Client: The target is the restriction endonuclease type IV Mrr domain-containing protein from an unclassified Caldivirga.
Target sequence: MNVIDALLKLKVNLCDNERCVQRYLASLLGADVNVIINGYEVDVYGVGLAIEVKVNPRPYDGVGQAIALKRVLGISNVWLIHVFLRGYVNLSKHCGDLNLMLKGLDINYAVVSNDGLCLNGVLLK
Starting binder, a 92-residue minibinder: MSYKDFLSEDVKKYLRKLAIKALKELLKRGGDFKDNQANTIVYLAFMKGADEISGDPELAVKLLSKFEKSKLYKEAFDAVKKELKEYVKKNQ

Co-folded model of the target and the binder:
Amino acid sequence: MNVIDALLKLKVNLCDNERCVQRYLASLLGADVNVIINGYEVDVYGVGLAIEVKVNPRPYDGVGQAIALKRVLGISNVWLIHVFLRGYVNLSKHCGDLNLMLKGLDINYAVVSNDGLCLNGVLLK
Amino acid sequence: MSYKDFLSEDVKKYLRKLAIKALKELLKRGGDFKDNQANTIVYLAFMKGADEISGDPELAVKLLSKFEKSKLYKEAFDAVKKELKEYVKKNQ
């Protein structure tokens, strides 16, 4: 199962915290959770895959960590995944801010909520 | 629904239209267009098309995950992806 399929299947209302989301994603992907590589913690880790997960984040949260996974650890497929478990998110604005922050960095990104999804800048409501 | 029914000429034409629409919206919002965006747009267009034809989003996911290794799927996918790249090149 690829990351996009996992995100399409992810039901965020089944989780109440960030660790639950990490384990849920890892289970869907057949990946490891909370692996330490060269002093960096990788939230979800698979073959050529590293995922940074942030729950109820500000737009800039986890960007630096994702860059480290890509540039310092040299992992080919890096995802930054922002998950909103509860509350309101302006999905279009939040995703737009990520579009600008991650431009040119070769990092995949998503914003996941109960009301909609953004995948690499593409909105699904 | 069979894989061949999904890849009819009418369906392929519709999938290209969906992909171009998604690309236009991405670019309007300041999104980057690299290989990961192209793959995402085409995949989502195929998913939406399969959902609309089957009437069942879970069946659409299963059909695409089952068929994404097939040569016919890859050829259709790459053809739509090439059209997105050509659109960006012509409109940069």
Every structure and every effect on binding discussed here is computed by a structure prediction model; none is measured in a laboratory.

Client: The first mutant is Asn36→Glu/Gln37→Tyr, in the binder's helix 3. Asn36 hydrogen-bonds to target Asn108 and rests against target Asn120, which Gln37 also touches. What happens?

Consultant: Predicted affinity decreases sharply, and the parent sequence stays as it is. The model no longer settles on a placement for the binder, so there are no new contacts to read. Both edits replace a neutral amide facing target asparagines, one with a charge and one with a bulky ring. That may be the trouble, but the pair can't be separated.

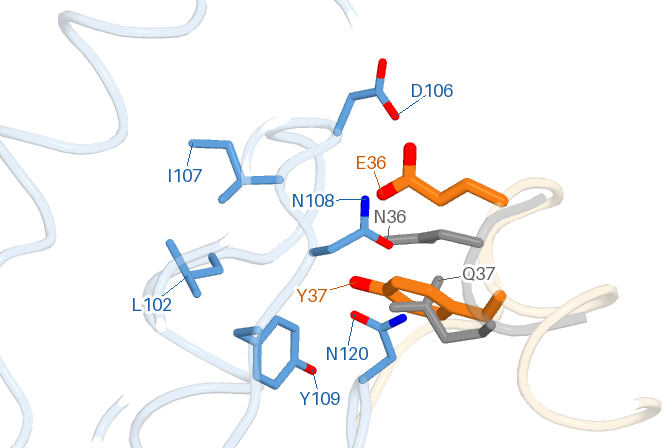
Asn36→Glu/Gln37→Tyr, with the old side chains in gray, the new ones in orange and target residues including Asp106, Asn108 and Asn120 in blue. Here and below, any dashes link polar atoms that lie close in one sampled model; the text follows the consensus of the predictions, so the two can differ.

Client: Next is Ile41→Val/Tyr43→Leu, also in helix 3. Ile41 sits against target Val122. Tyr43 lies over target Ile4 and Asp5 and hydrogen-bonds to Asp5.

Consultant: This mutant ranks far lower than the parent sequence, which is kept. Again the binding position is lost. Leu43 cannot hydrogen-bond to Asp5 through its side chain, and Val41 is smaller than Ile, so either edit could plausibly weaken the contact. Nothing here shows which matters more.

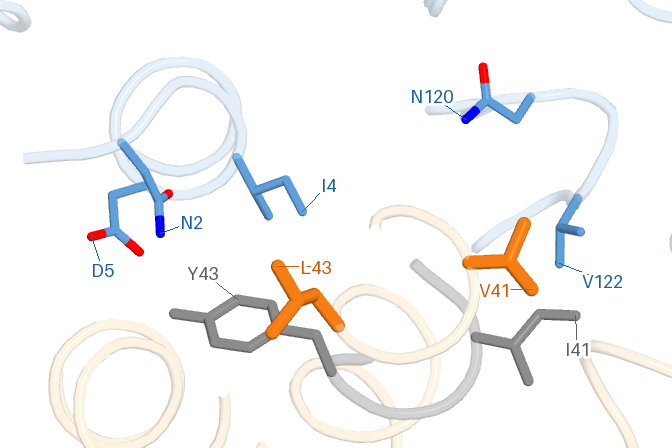
Ile41→Val/Tyr43→Leu beside target Asn2, Ile4, Asp5, Asn120 and Val122.

Client: What about Gly30→Asp/Gly31→His? These glycines are in the loop between helices 2 and 3. Gly30 grazes target Asn99 and Leu100, and Gly31 grazes Asn99.

Consultant: The mutant is a much poorer predicted binder, with no dependable placement, and the parent sequence stands. Such light contacts don't explain so large a drop. One inference is that the loop needs glycine's unusual backbone freedom, which neither Asp nor His has.

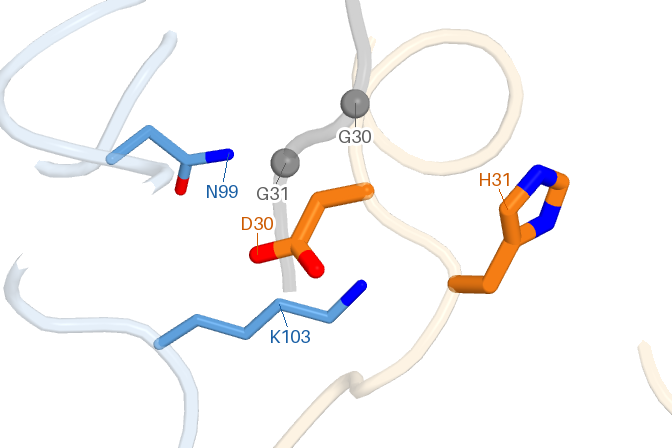
Gly30→Asp/Gly31→His near target Asn99 and Lys103.

Client: Gly31→Ala/Asp32→Lys stays in that loop. Gly31 has only its slight touch on target Asn99, while Asp32 lies against target Lys103 and its side chain hydrogen-bonds to the backbone of target Gly104.

Consultant: Predicted affinity falls steeply, so neither edit is carried forward. The model finds no reliable position for this binder either. Lys32 would put a positive charge where a negative one sat beside target Lys103, a likely source of repulsion. Ala31 may contribute too.

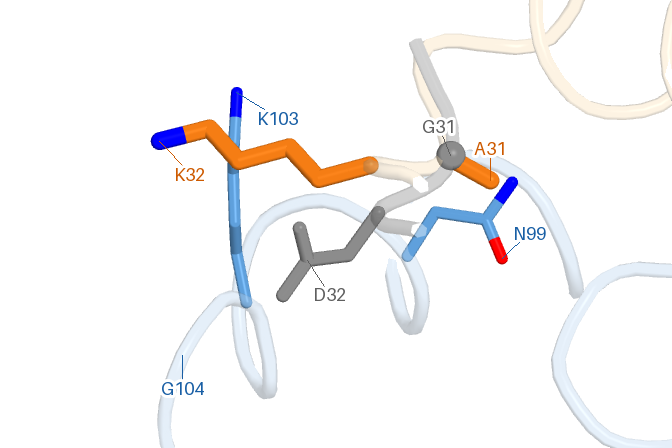
Gly31→Ala/Asp32→Lys near target Asn99, Lys103 and Gly104.

Client: Now Arg29→Phe/Leu44→Glu. Arg29, in helix 2, hydrogen-bonds through its side chain to the backbone of target Gly121 and covers target Leu123. Leu44, in helix 3, nestles among target Leu119, Val122 and Leu124.

Consultant: The double edit is predicted to diminish binding severely, and the parent sequence remains. The predicted complex loses its definition. Glu44 would set a charge among greasy target side chains, and Phe29 gives up a polar link. Both are plausible causes, unseparated here.

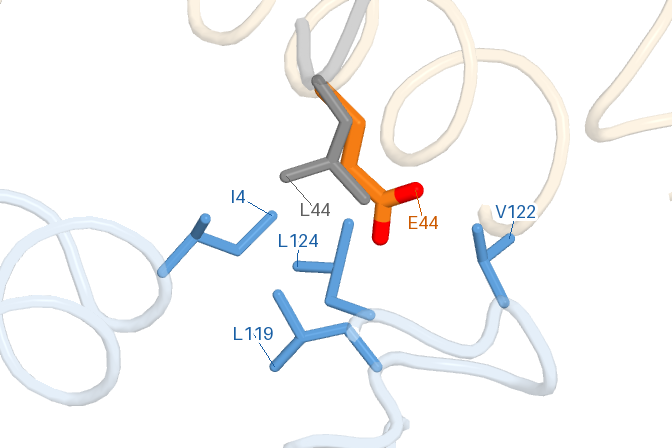
Leu44→Glu among target Ile4, Leu119, Val122 and Leu124.

Client: Does a gentler change at 44 fare differently? The mutant is Asp32→Phe/Leu44→Met. In the parent, Asp32 still meets target Lys103 and the Gly104 backbone, and Leu44 still fills the patch of Leu119, Val122 and Leu124.

Consultant: It ranks far below the parent sequence, which is unchanged. No trustworthy contacts emerge. Met44 is still hydrophobic, so greasiness alone doesn't rescue this mutant. Phe32 loses the negative charge next to Lys103, which may account for part of the fall.

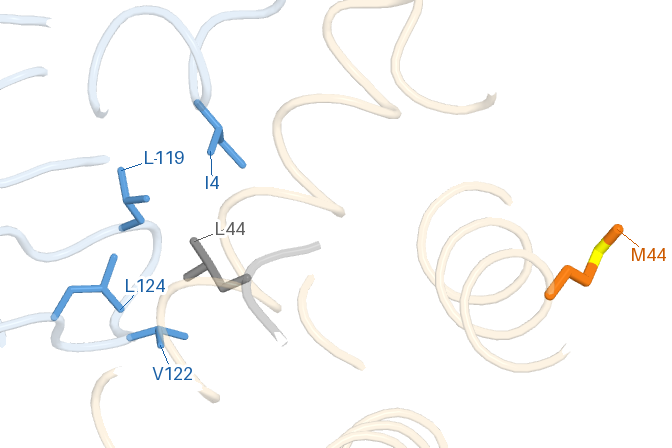
Leu44→Met among target Ile4, Leu119, Val122 and Leu124.

Client: Asn36→Lys/Gln37→Ser returns to the two helix 3 amides, with Asn36 bonded to target Asn108 and both residues against target Asn120.

Consultant: A much poorer predicted binder results, and the edits are dropped. The binder has no settled position on the target. Ser37 is polar but shorter than Gln, and Lys36 is longer and charged. Losing the fit of the two amides is a reasonable inference, though not a proven one.

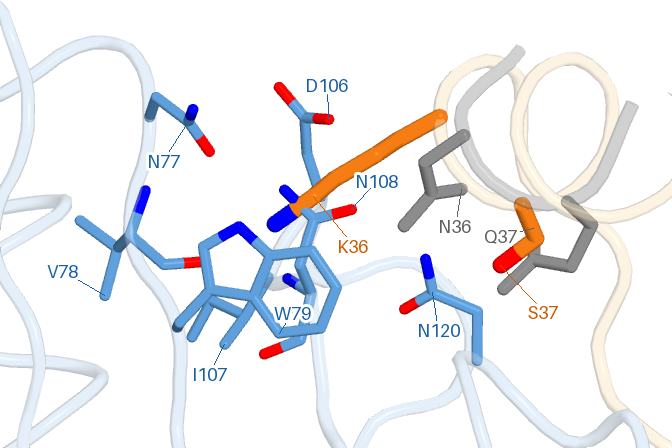
Asn36→Lys/Gln37→Ser near target Asn77, Asp106, Asn108 and Asn120.

Client: Leu26→Glu/Glu68→Asn spans two helices. Leu26, in helix 2, touches target Gly121. Glu68, in helix 4, sits close to target Asp5, a pairing of like charges.

Consultant: Predicted affinity drops by a large margin, and the parent sequence is retained. The interface can't be placed. Asn68 removes a like-charge clash, so relief there is evidently not enough. The new charge at 26 is the likelier problem, but the edits aren't tested apart.

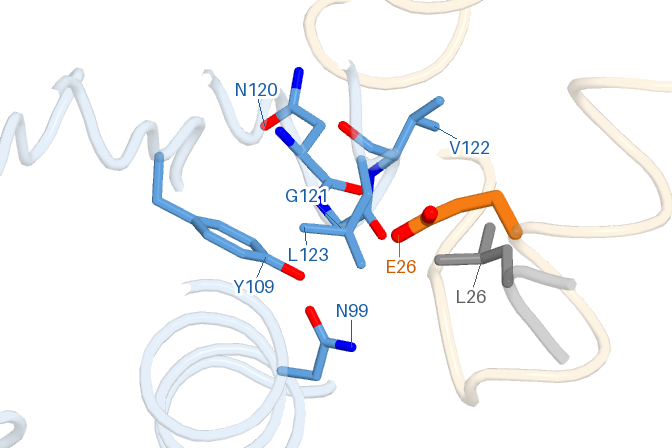
Leu26→Glu near target Asn99, Asn120, Gly121, Val122 and Leu123.

Client: The next mutant is Ile41→Met/Met47→Tyr in helix 3. Ile41 rests on target Val122, and Met47 only brushes target Asp5 and Leu8.

Consultant: Predicted affinity increases, and both edits are carried forward into a new parent sequence. The binder shifts on the target. Met41 now lies against Asn120, and Tyr47 covers Leu8. Arg29 gains contact with Asn99 and a side-chain hydrogen bond to the backbone of Asn120. In exchange, Leu26 leaves Gly121, Arg29 leaves Leu123 and Asp32 leaves Lys103, while Asp35 comes near the like-charged Asp106. Tyr47's larger surface over Leu8 probably helps, though the shift blurs each edit's share.

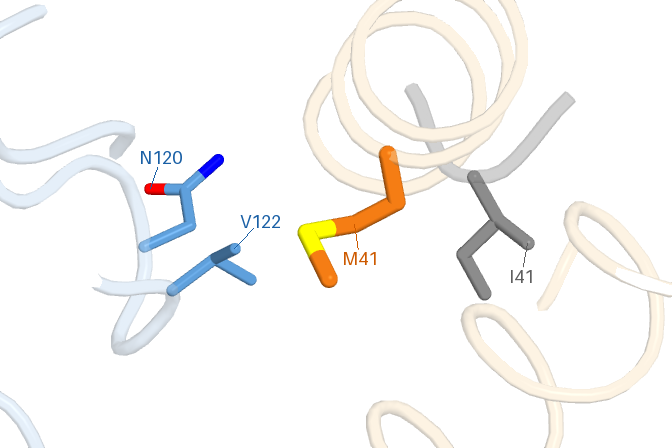
Ile41→Met near target Asn120 and Val122.

Client: From that parent, take Tyr43→Arg/Leu44→Trp. Tyr43 now covers target Asn2, Ile4 and Asp5 and hydrogen-bonds to Asp5. Leu44 keeps its contacts with Leu119, Val122 and Leu124.

Consultant: The mutant ranks lower, though its interface stays readable, so the parent sequence keeps Tyr43 and Leu44. Arg43 forms a salt bridge with Asp5 but gives up the broader contact with Asn2 and Ile4. Trp44 still meets Leu119 and Leu124 but misses Val122. The likely lesson is that one charge pair doesn't repay the lost packing.

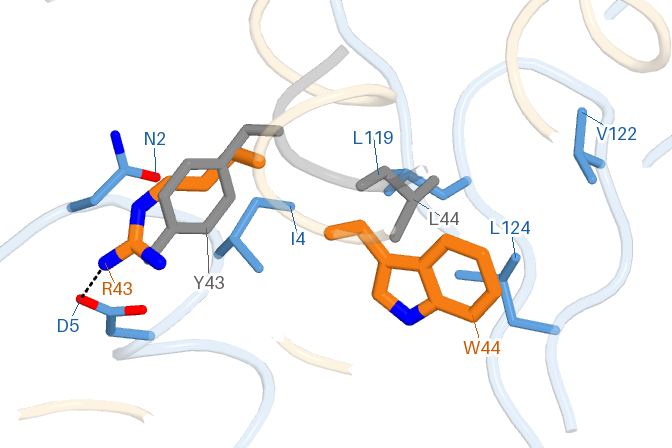
Tyr43→Arg/Leu44→Trp among target Asn2, Ile4, Asp5, Leu119, Val122 and Leu124.

Client: Then Gly30→Thr/Thr40→Leu. Gly30, in the loop, skims target Gly104. Thr40, in helix 3, contacts target Ile4, Trp79 and Asn108 and hydrogen-bonds to Asn108.

Consultant: This pair is predicted to diminish binding greatly, and the parent sequence holds. The model offers no stable placement. Leu40 cannot make the side-chain hydrogen bond to Asn108, a plausible cost. Thr30 again replaces a loop glycine, so the blame may be shared.

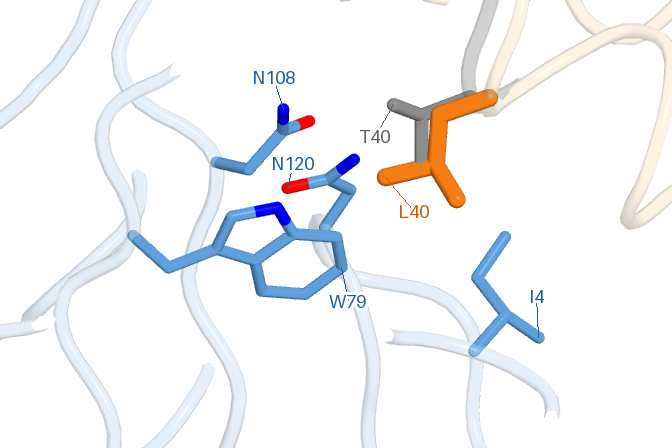
Thr40→Leu near target Ile4, Trp79, Asn108 and Asn120.

Client: How does Tyr14→Lys/Asp35→Glu do? Tyr14, in helix 2, has no steady contact with the target. Asp35, in the loop before helix 3, lies against target Asp106 despite the matching negative charges.

Consultant: Predicted affinity falls heavily, so the parent sequence is unchanged. No reliable interface forms. Glu35 keeps the charge but is longer, which could crowd Asp106. The contacts give no explanation for any effect of Lys14.

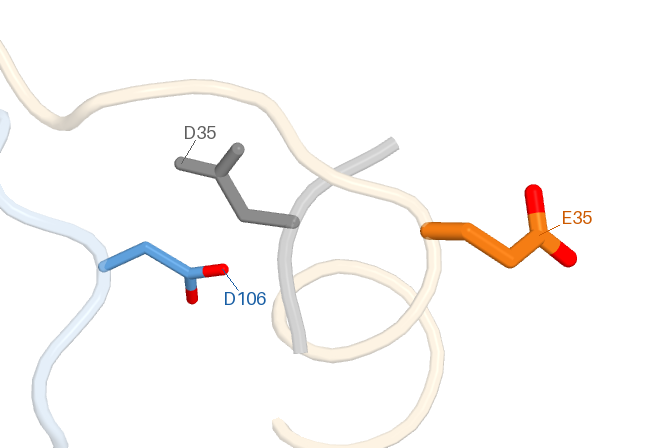
Asp35→Glu near target Asp106.

Client: Next, Gln37→Asn/Tyr47→Val in helix 3. Gln37's side chain hydrogen-bonds to target Asn120 and to the backbone of Ile107, while its own backbone bonds to Asp106. Tyr47 covers target Leu8.

Consultant: It is a far poorer predicted binder than the parent sequence, which stays. The binding position dissolves. Asn37 has the same amide on a shorter side chain, so reach may matter as well as polarity. Val47 also offers less surface to Leu8, and the two losses can't be weighed separately.

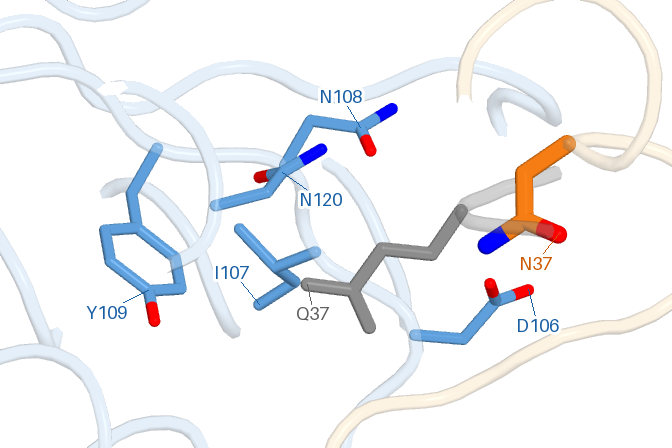
Gln37→Asn near target Asp106, Ile107, Asn108, Tyr109 and Asn120.

Client: And Asp35→Phe/Asn36→Ala? Asp35 rests on target Asp106. Asn36's side chain bonds to the backbone of target Ser76 and contacts Asn77, and its backbone bonds to Asp106.

Consultant: The mutant ranks far lower, and neither edit is kept. Here the model does show a shifted interface. Phe35 only grazes Asp106. Ala36 keeps the Asn77 contact and the backbone bond, but has no side-chain bond to Ser76. Arg29 loses its bond to the Asn120 backbone, and Lys48 loses Val122 and Leu124. The missing polar link at 36 probably contributes.

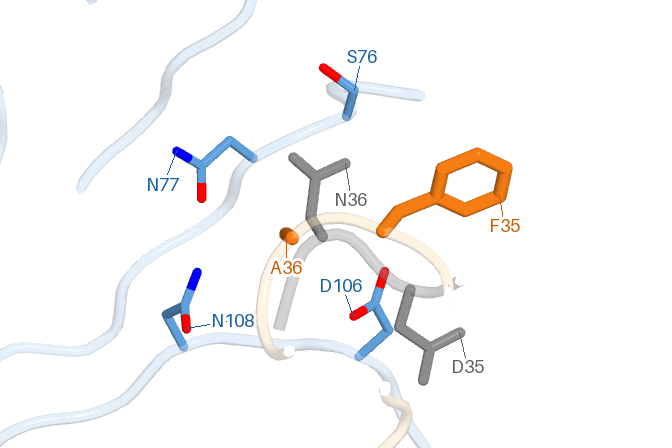
Asp35→Phe/Asn36→Ala near target Ser76, Asn77, Asp106 and Asn108.

Client: Gln37→Leu/Met41→Leu makes two helix 3 positions leucine. Gln37 has its bonds to target Asp106, Ile107 and Asn120, and Met41 lies against Asn120.

Consultant: Predicted affinity plunges, and the parent sequence carries on. There is no dependable placement to inspect. Leu37 cannot replace the side-chain hydrogen bonds to Ile107 and Asn120, which likely hurts. Whether Leu41 adds to the damage is unclear.

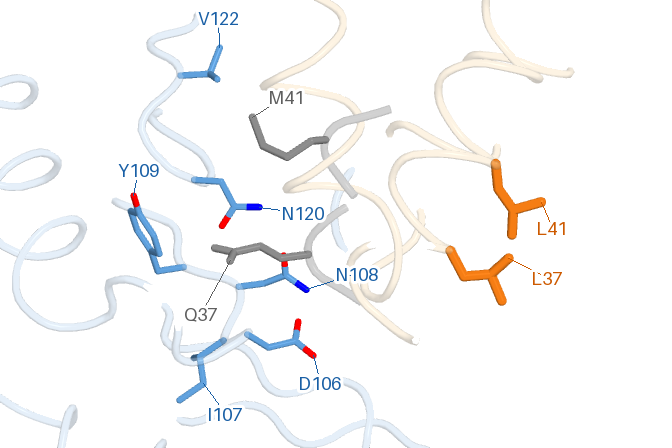
Gln37→Leu/Met41→Leu near target Asp106, Ile107, Asn120 and Val122.

Client: What of Thr40→Ser/Leu44→Ile? Thr40 contacts target Ile4, Trp79 and Asn108, with a hydrogen bond to Asn108. Leu44 contacts Leu119, Val122 and Leu124.

Consultant: The mutant is a better predicted binder, and both edits join the parent sequence. Ser40 keeps the bond to Asn108 while shedding its contacts with Ile4 and Trp79. Ile44 gains Ile4, holds Leu119 and Val122, and lets go of Leu124. A likely reading is that the polar link survives while Ile44 takes up the greasy contact with Ile4, but the credit belongs to the pair.

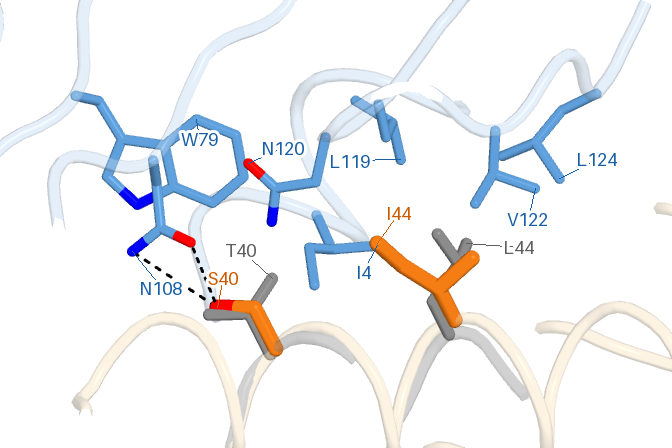
Thr40→Ser/Leu44→Ile among target Ile4, Trp79, Asn108, Leu119, Val122 and Leu124.

Client: Now Ser40→Thr/Met41→Leu. Ser40 hydrogen-bonds to target Asn108, and Met41 rests against target Asn120.

Consultant: Predicted affinity decreases sharply, so the parent sequence keeps Ser40 and Met41. Thr40 bonds to Asn120 instead of Asn108 and touches Ile4, Leu119 and Val122. Leu41 moves to Val122. Gln37 loses its side-chain bonds to Ile107 and Asn120, and Tyr43 loses its bond to Asn2. Those lost polar links probably outweigh the added greasy contact.

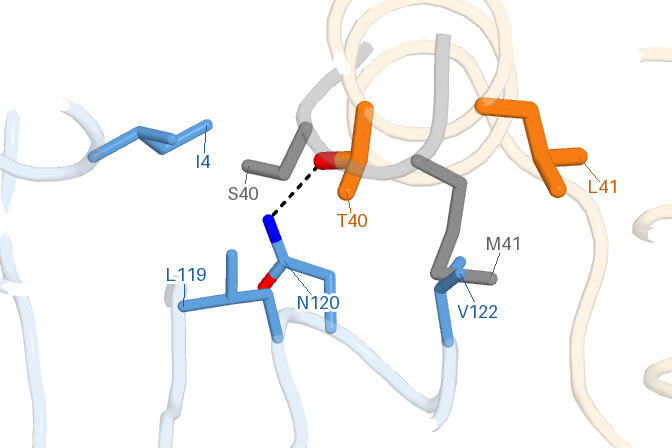
Ser40→Thr/Met41→Leu near target Ile4, Leu119, Asn120 and Val122.

Client: Which sequence ends up best?

Consultant: The parent sequence as it now stands, with Thr40→Ser, Ile41→Met, Leu44→Ile and Met47→Tyr. It ranks far higher than the starting binder in the predictions.
Best design: MSYKDFLSEDVKKYLRKLAIKALKELLKRGGDFKDNQANSMVYIAFYKGADEISGDPELAVKLLSKFEKSKLYKEAFDAVKKELKEYVKKNQ

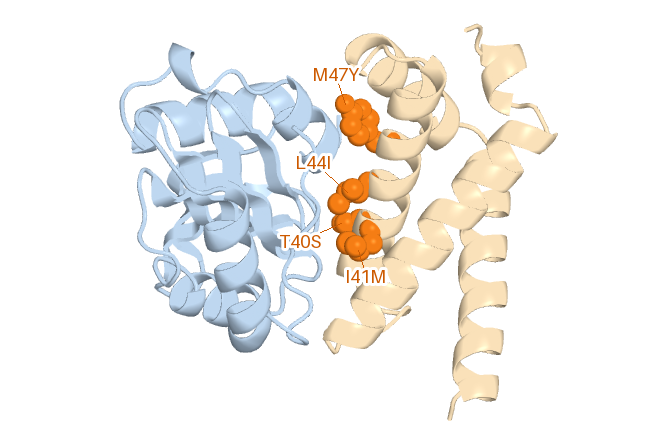
The whole final complex, with the target in pale blue, the binder in pale orange and the side chains that differ from the start as orange spheres.

Client: So what does this target want from a binder?

Consultant: The predictions favor a helix 3 that mixes polar and greasy contacts. Gln37 suits target Ile107 and Asn120; Tyr, Ser, Asn and Leu all sit in much poorer mutants, though always beside a second edit. Asn36 is best left alone, since Glu, Lys and Ala fare no better. At 40, a small hydroxyl side chain that reaches Asn108 is favored, with Ser in the best design.

For the greasy patch of Ile4, Leu119 and Val122, position 44 wants a hydrophobic side chain of the right shape: Ile is favored, while Glu, Met and Trp appear in poorer mutants. Met is favored at 41 over Leu. Tyr43 offers both ring contact and hydrogen bonds to Asn2 and Asp5, which neither Leu nor Arg matches. Tyr47 covers Leu8, and Val there accompanies a large loss.

The predictions also advise against replacing Gly30 or Gly31, or changing Asp35, even though it sits near the like-charged Asp106. Losses at Leu26, Arg29 and Asp32 urge caution too, but less clearly, because their contacts shift as the design improves. Nearly every lesson comes from paired edits, so each position deserves a test on its own.